The surface this binder covers is a helix and its flanking loops on a LysR family DNA-binding transcriptional regulator from Eubacteriales. It mixes nonpolar side chains with charged ones, and an 84-residue minibinder meets it with its first and second helices. All structures and outcomes here come from computed predictions, not measurements.

Target sequence: MDTLQLKLFISVSQTLNFTRTATEFFMTQPTVSNYIKSLENSIGVRLLNRDSHSVSLTPEGQEFVGYASQLLMIQTEAENRLRNISEGRRGYIRIAMLSSAAELFSACLDEFSRAQPNVQVDVDIKEGTEMMRDISQCAYDIYFANRYMMPENDSIDYIVTGTHHLHLFVHRDIADSIDINDWSTLAGHKFVSVPETDFALSGQLKNICMSRGVVPDIINYYNRADTLFLAVNSNIGLTILPPGLTYFYNFPNVVSMPIGGDDAVINSVVAWHKSKTNPDAHKFLQLRALARVRQPS

Starting binder, the first working design: NKKKKRKKLKQLVNNLKQLTKNIIDSAKKLADAIKNKSSKQEIKLHFNWLVFYIKYFIKTVKKLIEETKDDIDDIIFVISLFLQ

The predicted pose of the binder on its target:
């Protein structure tokens, strides 16, 4: 059992397609199949059903996805801690964050850097489907994410850090023509959106519109928050997004309007893997900045 | 009053036209994903969108029927919008 076998298995468990996984890893399909067969032989069970037309997980395979993810996480943590020792650093944390979490992360980082100046904090900004993939692969110590991104399995803990109404973001030149209380005024305007592969957020945008009588005419999709805001700022279309994004993206022509209703709510979270052994991540999770925003579950 | 209703009916018809396009597109994407043996996740994604659009198509048809059931002039108006 080795790292590459586990990575390939996790990828196939998501794609259910040996050829697509092979493309993602710059391998041939027979090579991927052989790595997974070698993994199955080493553990003594079959993880995948494969016939001439389809690939699926066995019950053992569904169970093993969680264990494979945990094994990769432990390996990544060990490698990072050993690298810190060789570089003379005393600690190391990797954090993934959505742009919408910037204000909370900034407060957390300010407090943490004062309390733990010798701990290196690496942060990467992630977008919706990328965040969900990284969580499934145990790629980071801590995730500043949204509740809908949490996996259905029992491998992750989280705290709810906020309840936010989504905002309509529009160009200033059309803002006066829009009444947020009368959604018929949005009819005829063009929309831009996050990709349809983020079904939860993209679907929430469409559901908000359609439940208020507007089928949005989405003319383009942007997988990054910065390009989405550029599109609004250039009057290409209007969109619906979390308000926290304005901490990073404060464009001169963009006006926001909060959307009322329970269907326009999104919950922010801070999440971590239950089996996490990084003591510096545990210190980060004890920050007063997080305690101040923690909501009851 | 009658002008407001005709504007509402026009919007409902436009919504149905757009939902029809969305249903056809999602159905084509689902069929292509099955034919190409795409991942379970990709097939589920296209199925979820197809179901989503059908749900709103049905809701919009129900609303259009409710708004036109009491006045044949409204029915004639709606039919004229579909013929354009």
């Amino acid at each position: 059992m080795d790292t590459l076998q586990l990575k390939l298995f996790i990828s196939v468990s998501q794609t259910l397609n040996f050829t697509r996984t092979a493309t993602e890893f710059f391998m041939t399909q027979p090579t991927v199949s052989n790595y997974i067969k070698s993994l199955e032989n080493s553990i003594g069970v079959r993880l995948l059903n494969r016939d001439s037309h389809s690939v699926s997980l066995t019950p053992e395979g569904q169970e093993f996805v969680g264990y494979a993810s945990q094994l990769l996480m432990i390996q990544t943590e060990a490698e990072n801690r050993l690298r810190n020792i060789s570089e003379g650093r005393r600690g190391y944390i990797r954090i993934a964050m959505l742009s919408s979490a910037a204000e909370l992360f900034s407060a957390c980082l300010d407090e943490f850097s004062r309390a733990q100046p010798n701990v290196q904090v690496d942060v990467d900004i992630k977008e919706g489907t990328e965040m969900m993939r990284d969580i499934s692969q145990c790629a980071y110590d801590i995730y500043f994410a949204n509740r809908y991104m949490m996996p259905e399995n029992d491998s992750i803990d989280y705290i709810v850090t906020g309840t936010h109404h989504l905002h309509l973001f529009v160009h200033r030149d059309i803002a006066d023509s829009i009444d947020i209380n009368d959604w018929s005024t949005l009819a005829g305007h063009k929309f831009v959106s996050v990709p349809e592969t983020d079904f939860a957020l993209s679907g929430q945008l469409k559901n908000i519109c359609m439940s208020r009588g507007v089928v949005p005419d989405i003319i383009n999709y942007y997988n990054r928050a910065d390009t989405l805001f550029l599109a609004v700022n250039s009057n290409i279309g209007l969109t619906i997004l979390p308000p926290g994004l304005t901490y990073f993206y404060n464009f001169p022509n963009v006006v926001s309007m909060p959307i009322g209703g329970d269907d326009a709510v999104i919950n922010s979270v801070v999440a971590w893997h239950k089996s996490k052994t990084n003591p510096d991540a545990h210190k980060f999770l004890q920050l007063r900045a997080l305690a101040r925003v923690r909501q009851p579950s | 009053n009658k002008k407001k209703k005709r504007k509402k009916l026009k919007q409902l018809v436009n919504n149905l036209k757009q939902l029809t396009k969305n249903i056809i597109d999602s159905a084509k994407k689902l069929a292509d994903a099955i034919k190409n043996k795409s991942s379970k996740q990709e097939i589920k994604l296209h199925f979820n969108w197809l179901v989503f659009y059908i749900k709103y198509f049905i809701k919009t048809v129900k609303k259009l029927i409710e708004e036109t059931k009491d006045d044949i002039d409204d029915i004639i108006f709606v039919i004229s919008l579909f013929l354009q």

Problem: On the binder's second helix, Trp49 hydrogen-bonds to the backbone of target Glu196 and lies against Glu196, Phe199, Ser202, Gly203 and Lys206. Binder Phe52 covers target Lys206, Asn207 and Met210. What is the expected outcome of W49H with F52H?

Solution: Probably greatly diminished binding. The variant cannot be placed reliably on the target. Smaller, more polar histidines may fill this surface poorly, though neither swap can be blamed alone.

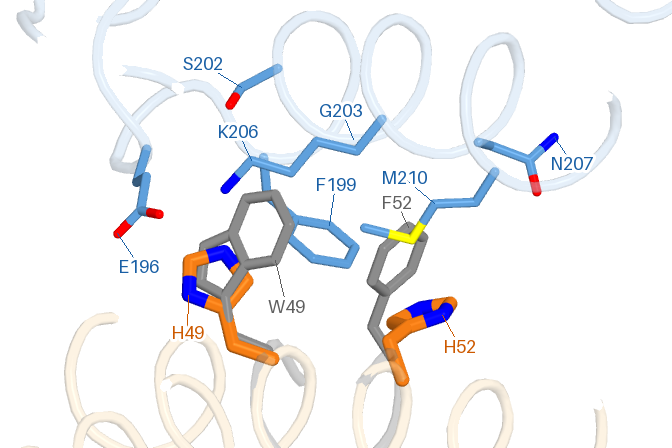
W49H and F52H laid onto the earlier pose, with old side chains gray, new ones orange, and target residues including Phe199, Lys206 and Met210 blue. The close-ups each come from a single predicted structure, whose polar contacts are dashed; the text follows the consensus of the predictions, so the two can differ.

Problem: Binder Gln41, on the second helix, touches target Gln14 and hydrogen-bonds to its backbone. Might the Q41E variant be expected to bind more poorly?

Solution: No; predicted binding is similar. Glu41 finds no lasting partner, suggesting that the old contact matters little. The swap is not kept.

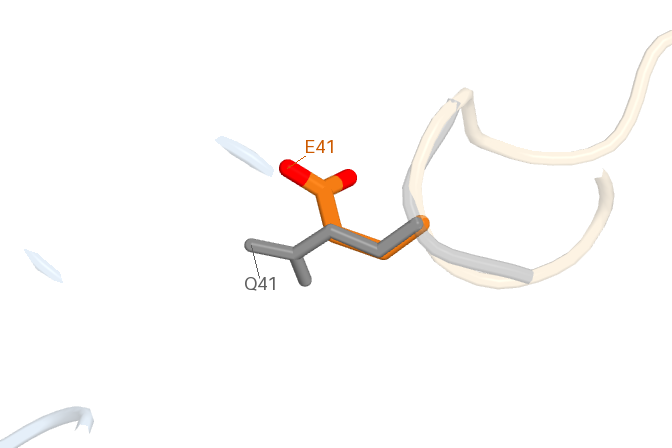
Q41E, with the old binder laid onto the new pose.

Problem: On the binder's second helix, Asn48 rests against target Phe199, while Ile54 has no consistent target contact. True or false: N48R with I54L strengthens binding.

Solution: True, predicted binding improves, and both swaps enter the working design. Arg48 still meets target Phe199, and Leu54 stays off the interface. A longer side chain may cover the aromatic ring better, or leucine may steady the helix.

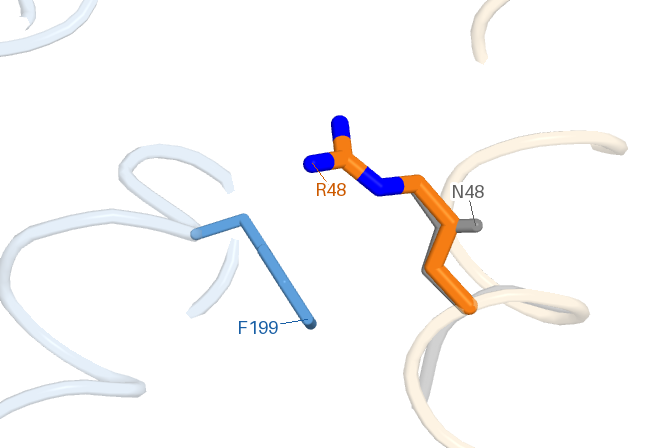
N48R beside target Phe199.

Problem: Binder Ile24, on the first helix, makes no regular target contact, while Trp49 sits between target Glu196 and Lys206. What is the expected outcome of I24T with W49F?

Solution: Probably much weaker binding, so both are discarded. No dependable bound arrangement emerges. Phenylalanine lacks tryptophan's breadth and hydrogen-bonding NH, a plausible cause, although threonine could also unsettle the binder's fold.

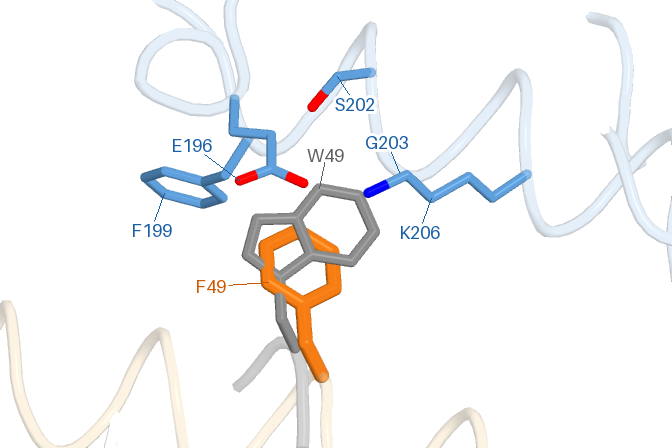
W49F among target Glu196, Phe199, Ser202, Gly203 and Lys206.

Problem: Binder Gln18, on the first helix, leans on Val215 in a target loop. Might Q18R be expected to bind more poorly?

Solution: No; it is predicted to bind better and is carried forward. Arg18 keeps the contact with target Val215 and adds a hydrogen bond to its backbone. Arginine's reach and donor groups probably suit a loop with exposed carbonyls.

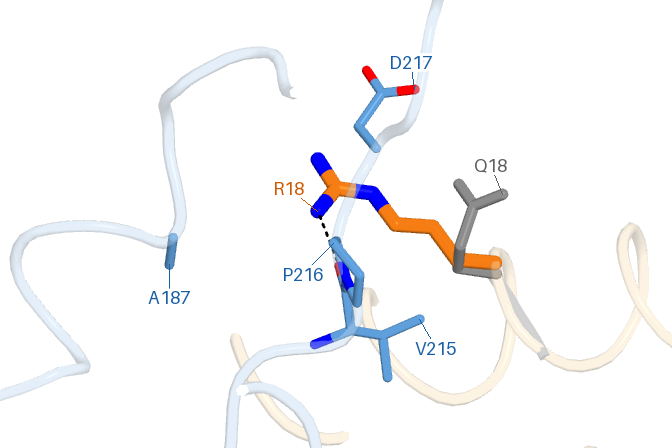
Q18R with target Ala187, Val215, Pro216 and Asp217.

Problem: Binder Asn22, on the first helix, only grazes target Val215, while binder Phe52 lies across target Lys206, Asn207 and Met210. True or false: N22Y with F52L strengthens binding.

Solution: True, modelled binding improves, and the working design takes both. Tyr22 settles against target Val215 and hydrogen-bonds to the backbone of Pro216 and Ile218. Leu52 retains only target Met210. Among other shifts, binder Gln11 gains a hydrogen bond to the backbone of target Gly213. Tyrosine's hold on the loop is a likely explanation, but neither swap is tested alone.

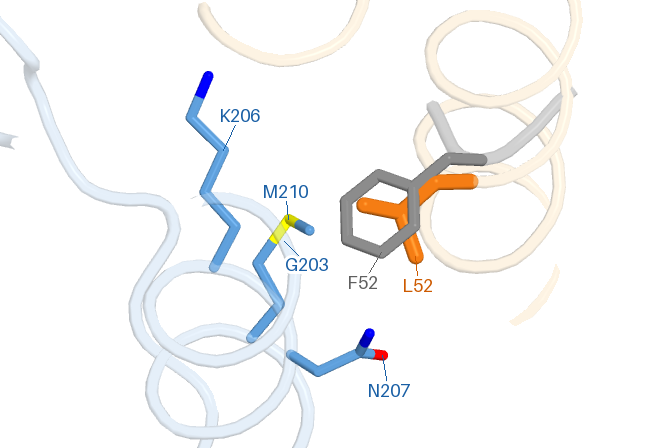
F52L with target Gly203, Lys206, Asn207 and Met210.

Problem: Binder Tyr53, on the second helix, touches and hydrogen-bonds to target Lys206. What is the expected outcome of Y53D?

Solution: Probably unchanged binding, and tyrosine stays. Asp53 forms a salt bridge with the same lysine, while binder Asp25 comes near the like-charged target Glu196. One polar interaction may simply stand in for another.

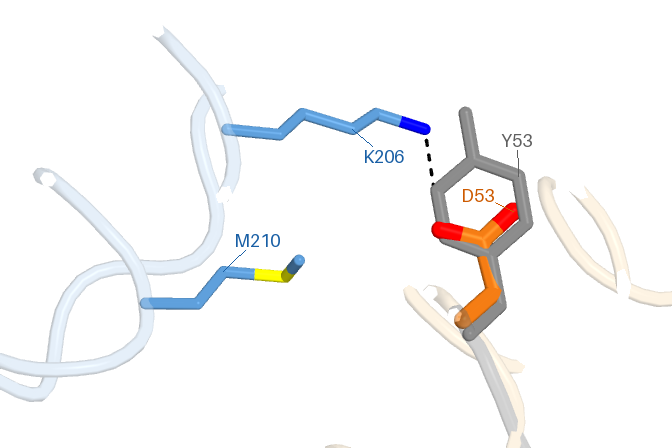
Y53D near target Lys206 and Met210, with the old binder laid onto the new pose.

Problem: Binder Tyr22 holds the target loop around Val215, and binder Trp49 covers the target helix around Gly203. Might Y22V with W49K be expected to bind more poorly?

Solution: Yes, far poorer binding is expected, and neither is kept. The binder has no convincing placement. Valine cannot make tyrosine's side-chain hydrogen bonds and lysine offers no flat ring, so both patches may suffer.

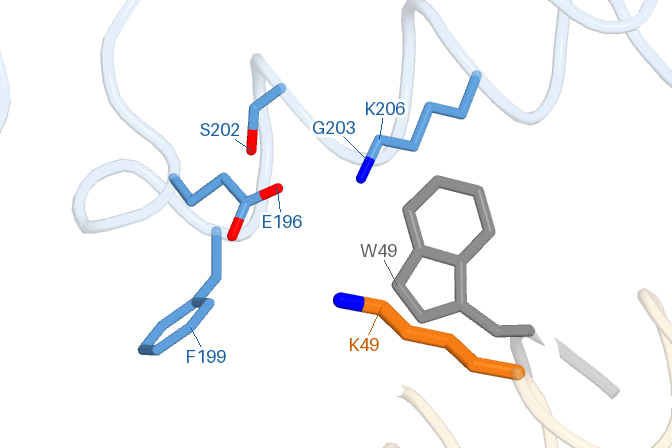
W49K among target Glu196, Phe199, Ser202, Gly203 and Lys206.

Problem: Binder Arg48 lies against target Phe199. True or false: R48K strengthens binding.

Solution: False; computed binding is essentially unchanged, and arginine remains. Lys48 meets the same ring, suggesting that either long, positive side chain serves.

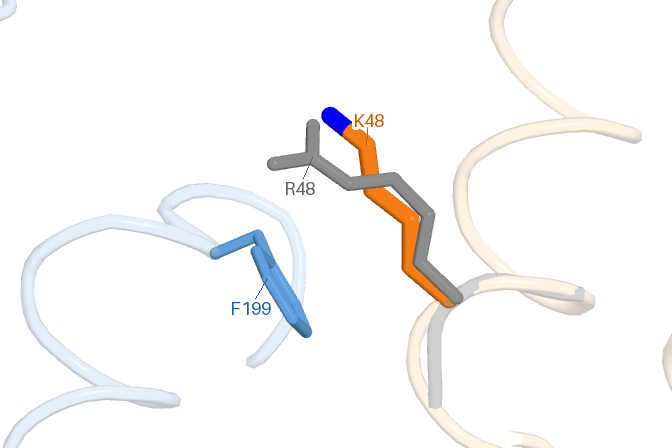
R48K beside target Phe199, with the old binder laid onto the new pose.

Problem: On the binder's second helix, Leu45 contacts target Thr197 and Phe199, and Leu52 contacts target Met210. What is the expected outcome of L45A with L52Q?

Solution: Probably sharply diminished binding, so both leucines stay. Ala45 reaches only target Phe199, and Gln52 just brushes target Asn207. The binder shifts, and its Gln11 and Asn15 lose their hydrogen bonds to the target loop. Nonpolar bulk at one or both positions probably helps seat the helix.

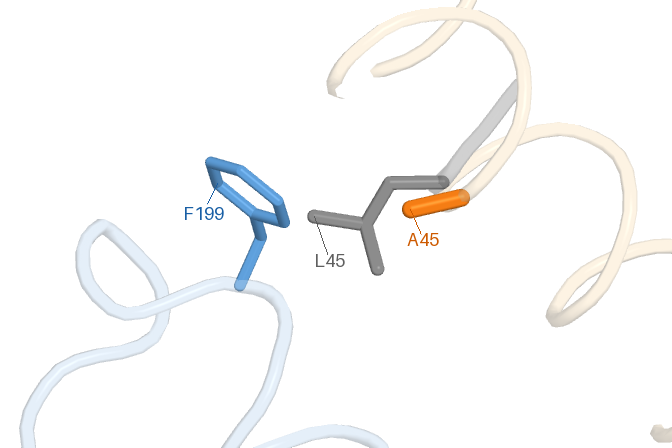
L45A beside target Phe199, with the old binder laid onto the new pose.

Problem: Binder Arg48 and Trp49 both touch target Phe199, with the tryptophan also spanning the neighbouring helix surface. Might R48M with W49N be expected to bind more poorly?

Solution: Yes, poorer binding is expected, and the pair is dropped. Met48 has no stable target contact. Asn49 hydrogen-bonds to target Glu196 and Lys206, but these bonds apparently cannot make up for the packing lost across the two positions.

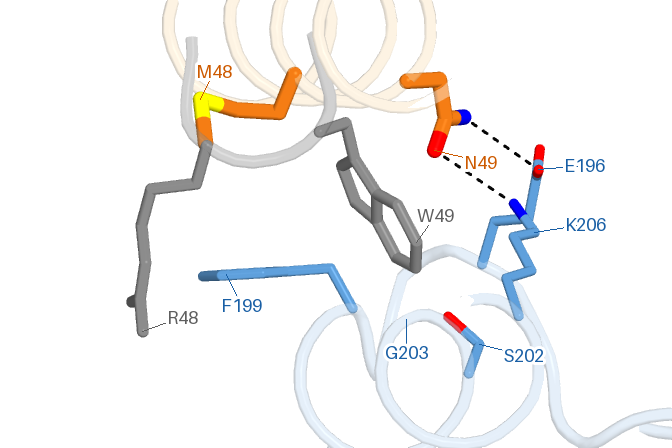
W49N and R48M with target Glu196, Phe199, Ser202, Gly203 and Lys206.

Problem: Binder Gln11, on the first helix, hydrogen-bonds to the backbone of target Gly213. True or false: Q11M strengthens binding.

Solution: False; predicted binding is about the same, and glutamine stays. Met11 instead rests on target Ser184 and Ala187, perhaps an even trade of a hydrogen bond for packing.

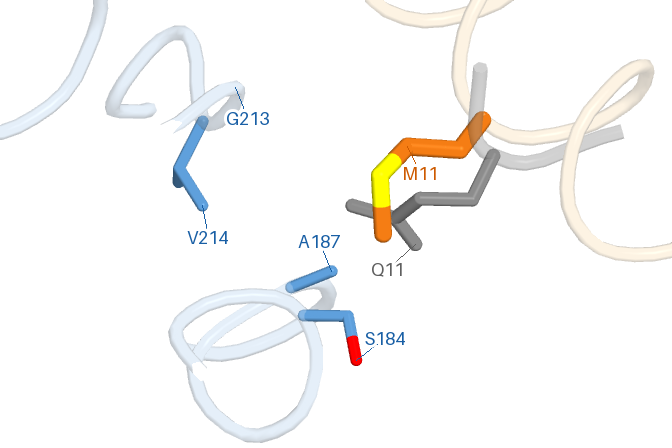
Q11M with target Ser184, Ala187, Gly213 and Val214.

Problem: Binder Lys29, on the first helix, forms a salt bridge with target Glu196. What is the expected outcome of K29A?

Solution: Probably unchanged binding, so the working design stands. Ala29 loses the bridge, while binder Lys37, Ser39 and Lys40 pick up contacts with target His53, Thr15 and Leu16. These may compensate, or the bridge may be worth little.

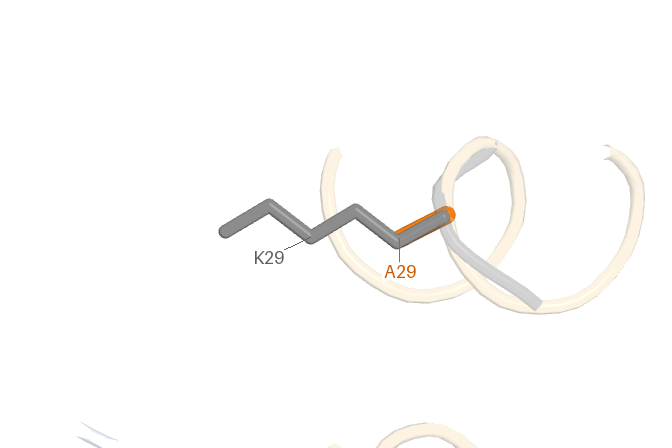
K29A, with the old binder laid onto the new pose.

Problem: Binder Leu45 sits against target Thr197 and Phe199. Further along the second helix, Tyr56 hydrogen-bonds to target Asn207 and touches Met210 and Ser211. Might L45F with Y56M be expected to bind more poorly?

Solution: Yes, much poorer binding is expected, and neither is adopted. Phe45 meets target Glu196 and Phe199, while Met56 keeps only target Met210. Binder Trp49 loses its hydrogen bond, and binder Leu52 parts from target Met210. Crowding by the new ring, loss of tyrosine's contacts, or both could be responsible.

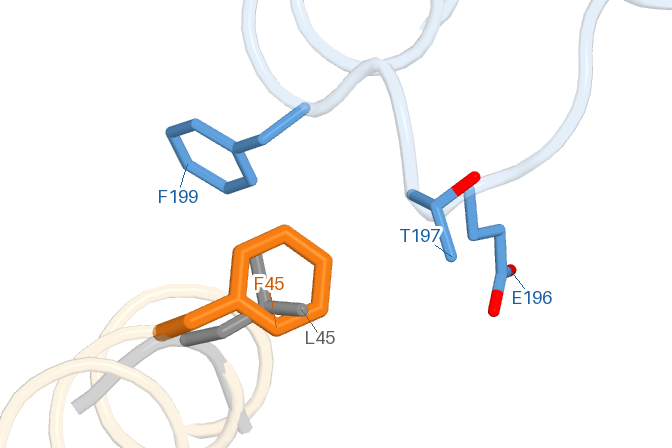
L45F near target Glu196, Thr197 and Phe199, with the old binder laid onto the new pose.

The best design overall carries Q18R, N22Y, N48R, F52L and I54L. It is predicted to bind far better than the start, with a confidently modelled interface.

Final sequence: NKKKKRKKLKQLVNNLKRLTKYIIDSAKKLADAIKNKSSKQEIKLHFRWLVLYLKYFIKTVKKLIEETKDDIDDIIFVISLFLQ

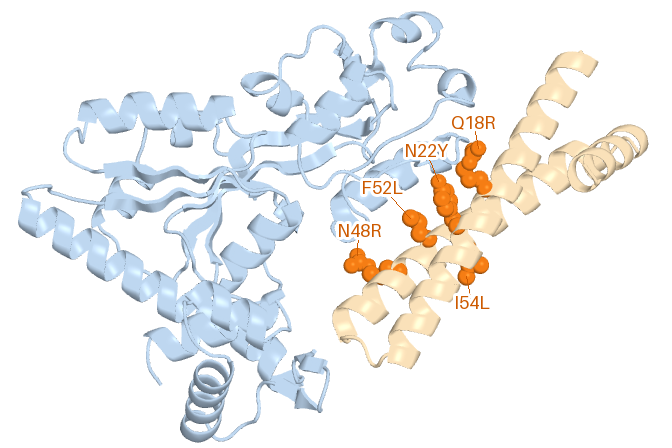
The final complex, with the target pale blue, the binder pale orange and side chains that differ from the start as orange spheres.

Against this target's helix, the predictions favor a broad aromatic anchor with nonpolar support: binder Trp49, flanked by leucines at 45 and 52, with Tyr56 reaching target Asn207 and arginine or lysine at binder position 48 beside target Phe199. Against the target's Val215 loop, they favor long side chains that both pack and hydrogen-bond to backbone, as binder Arg18 and Tyr22 do. Binder positions 11, 29, 41 and 53 each tolerate the swap tried.

The main thing to avoid is replacing binder Trp49: every variant lacking it is predicted to bind worse, although each also carries a second swap. The predictions likewise disfavor shrinking binder position 45 while making 52 polar, or enlarging 45 while giving up Tyr56.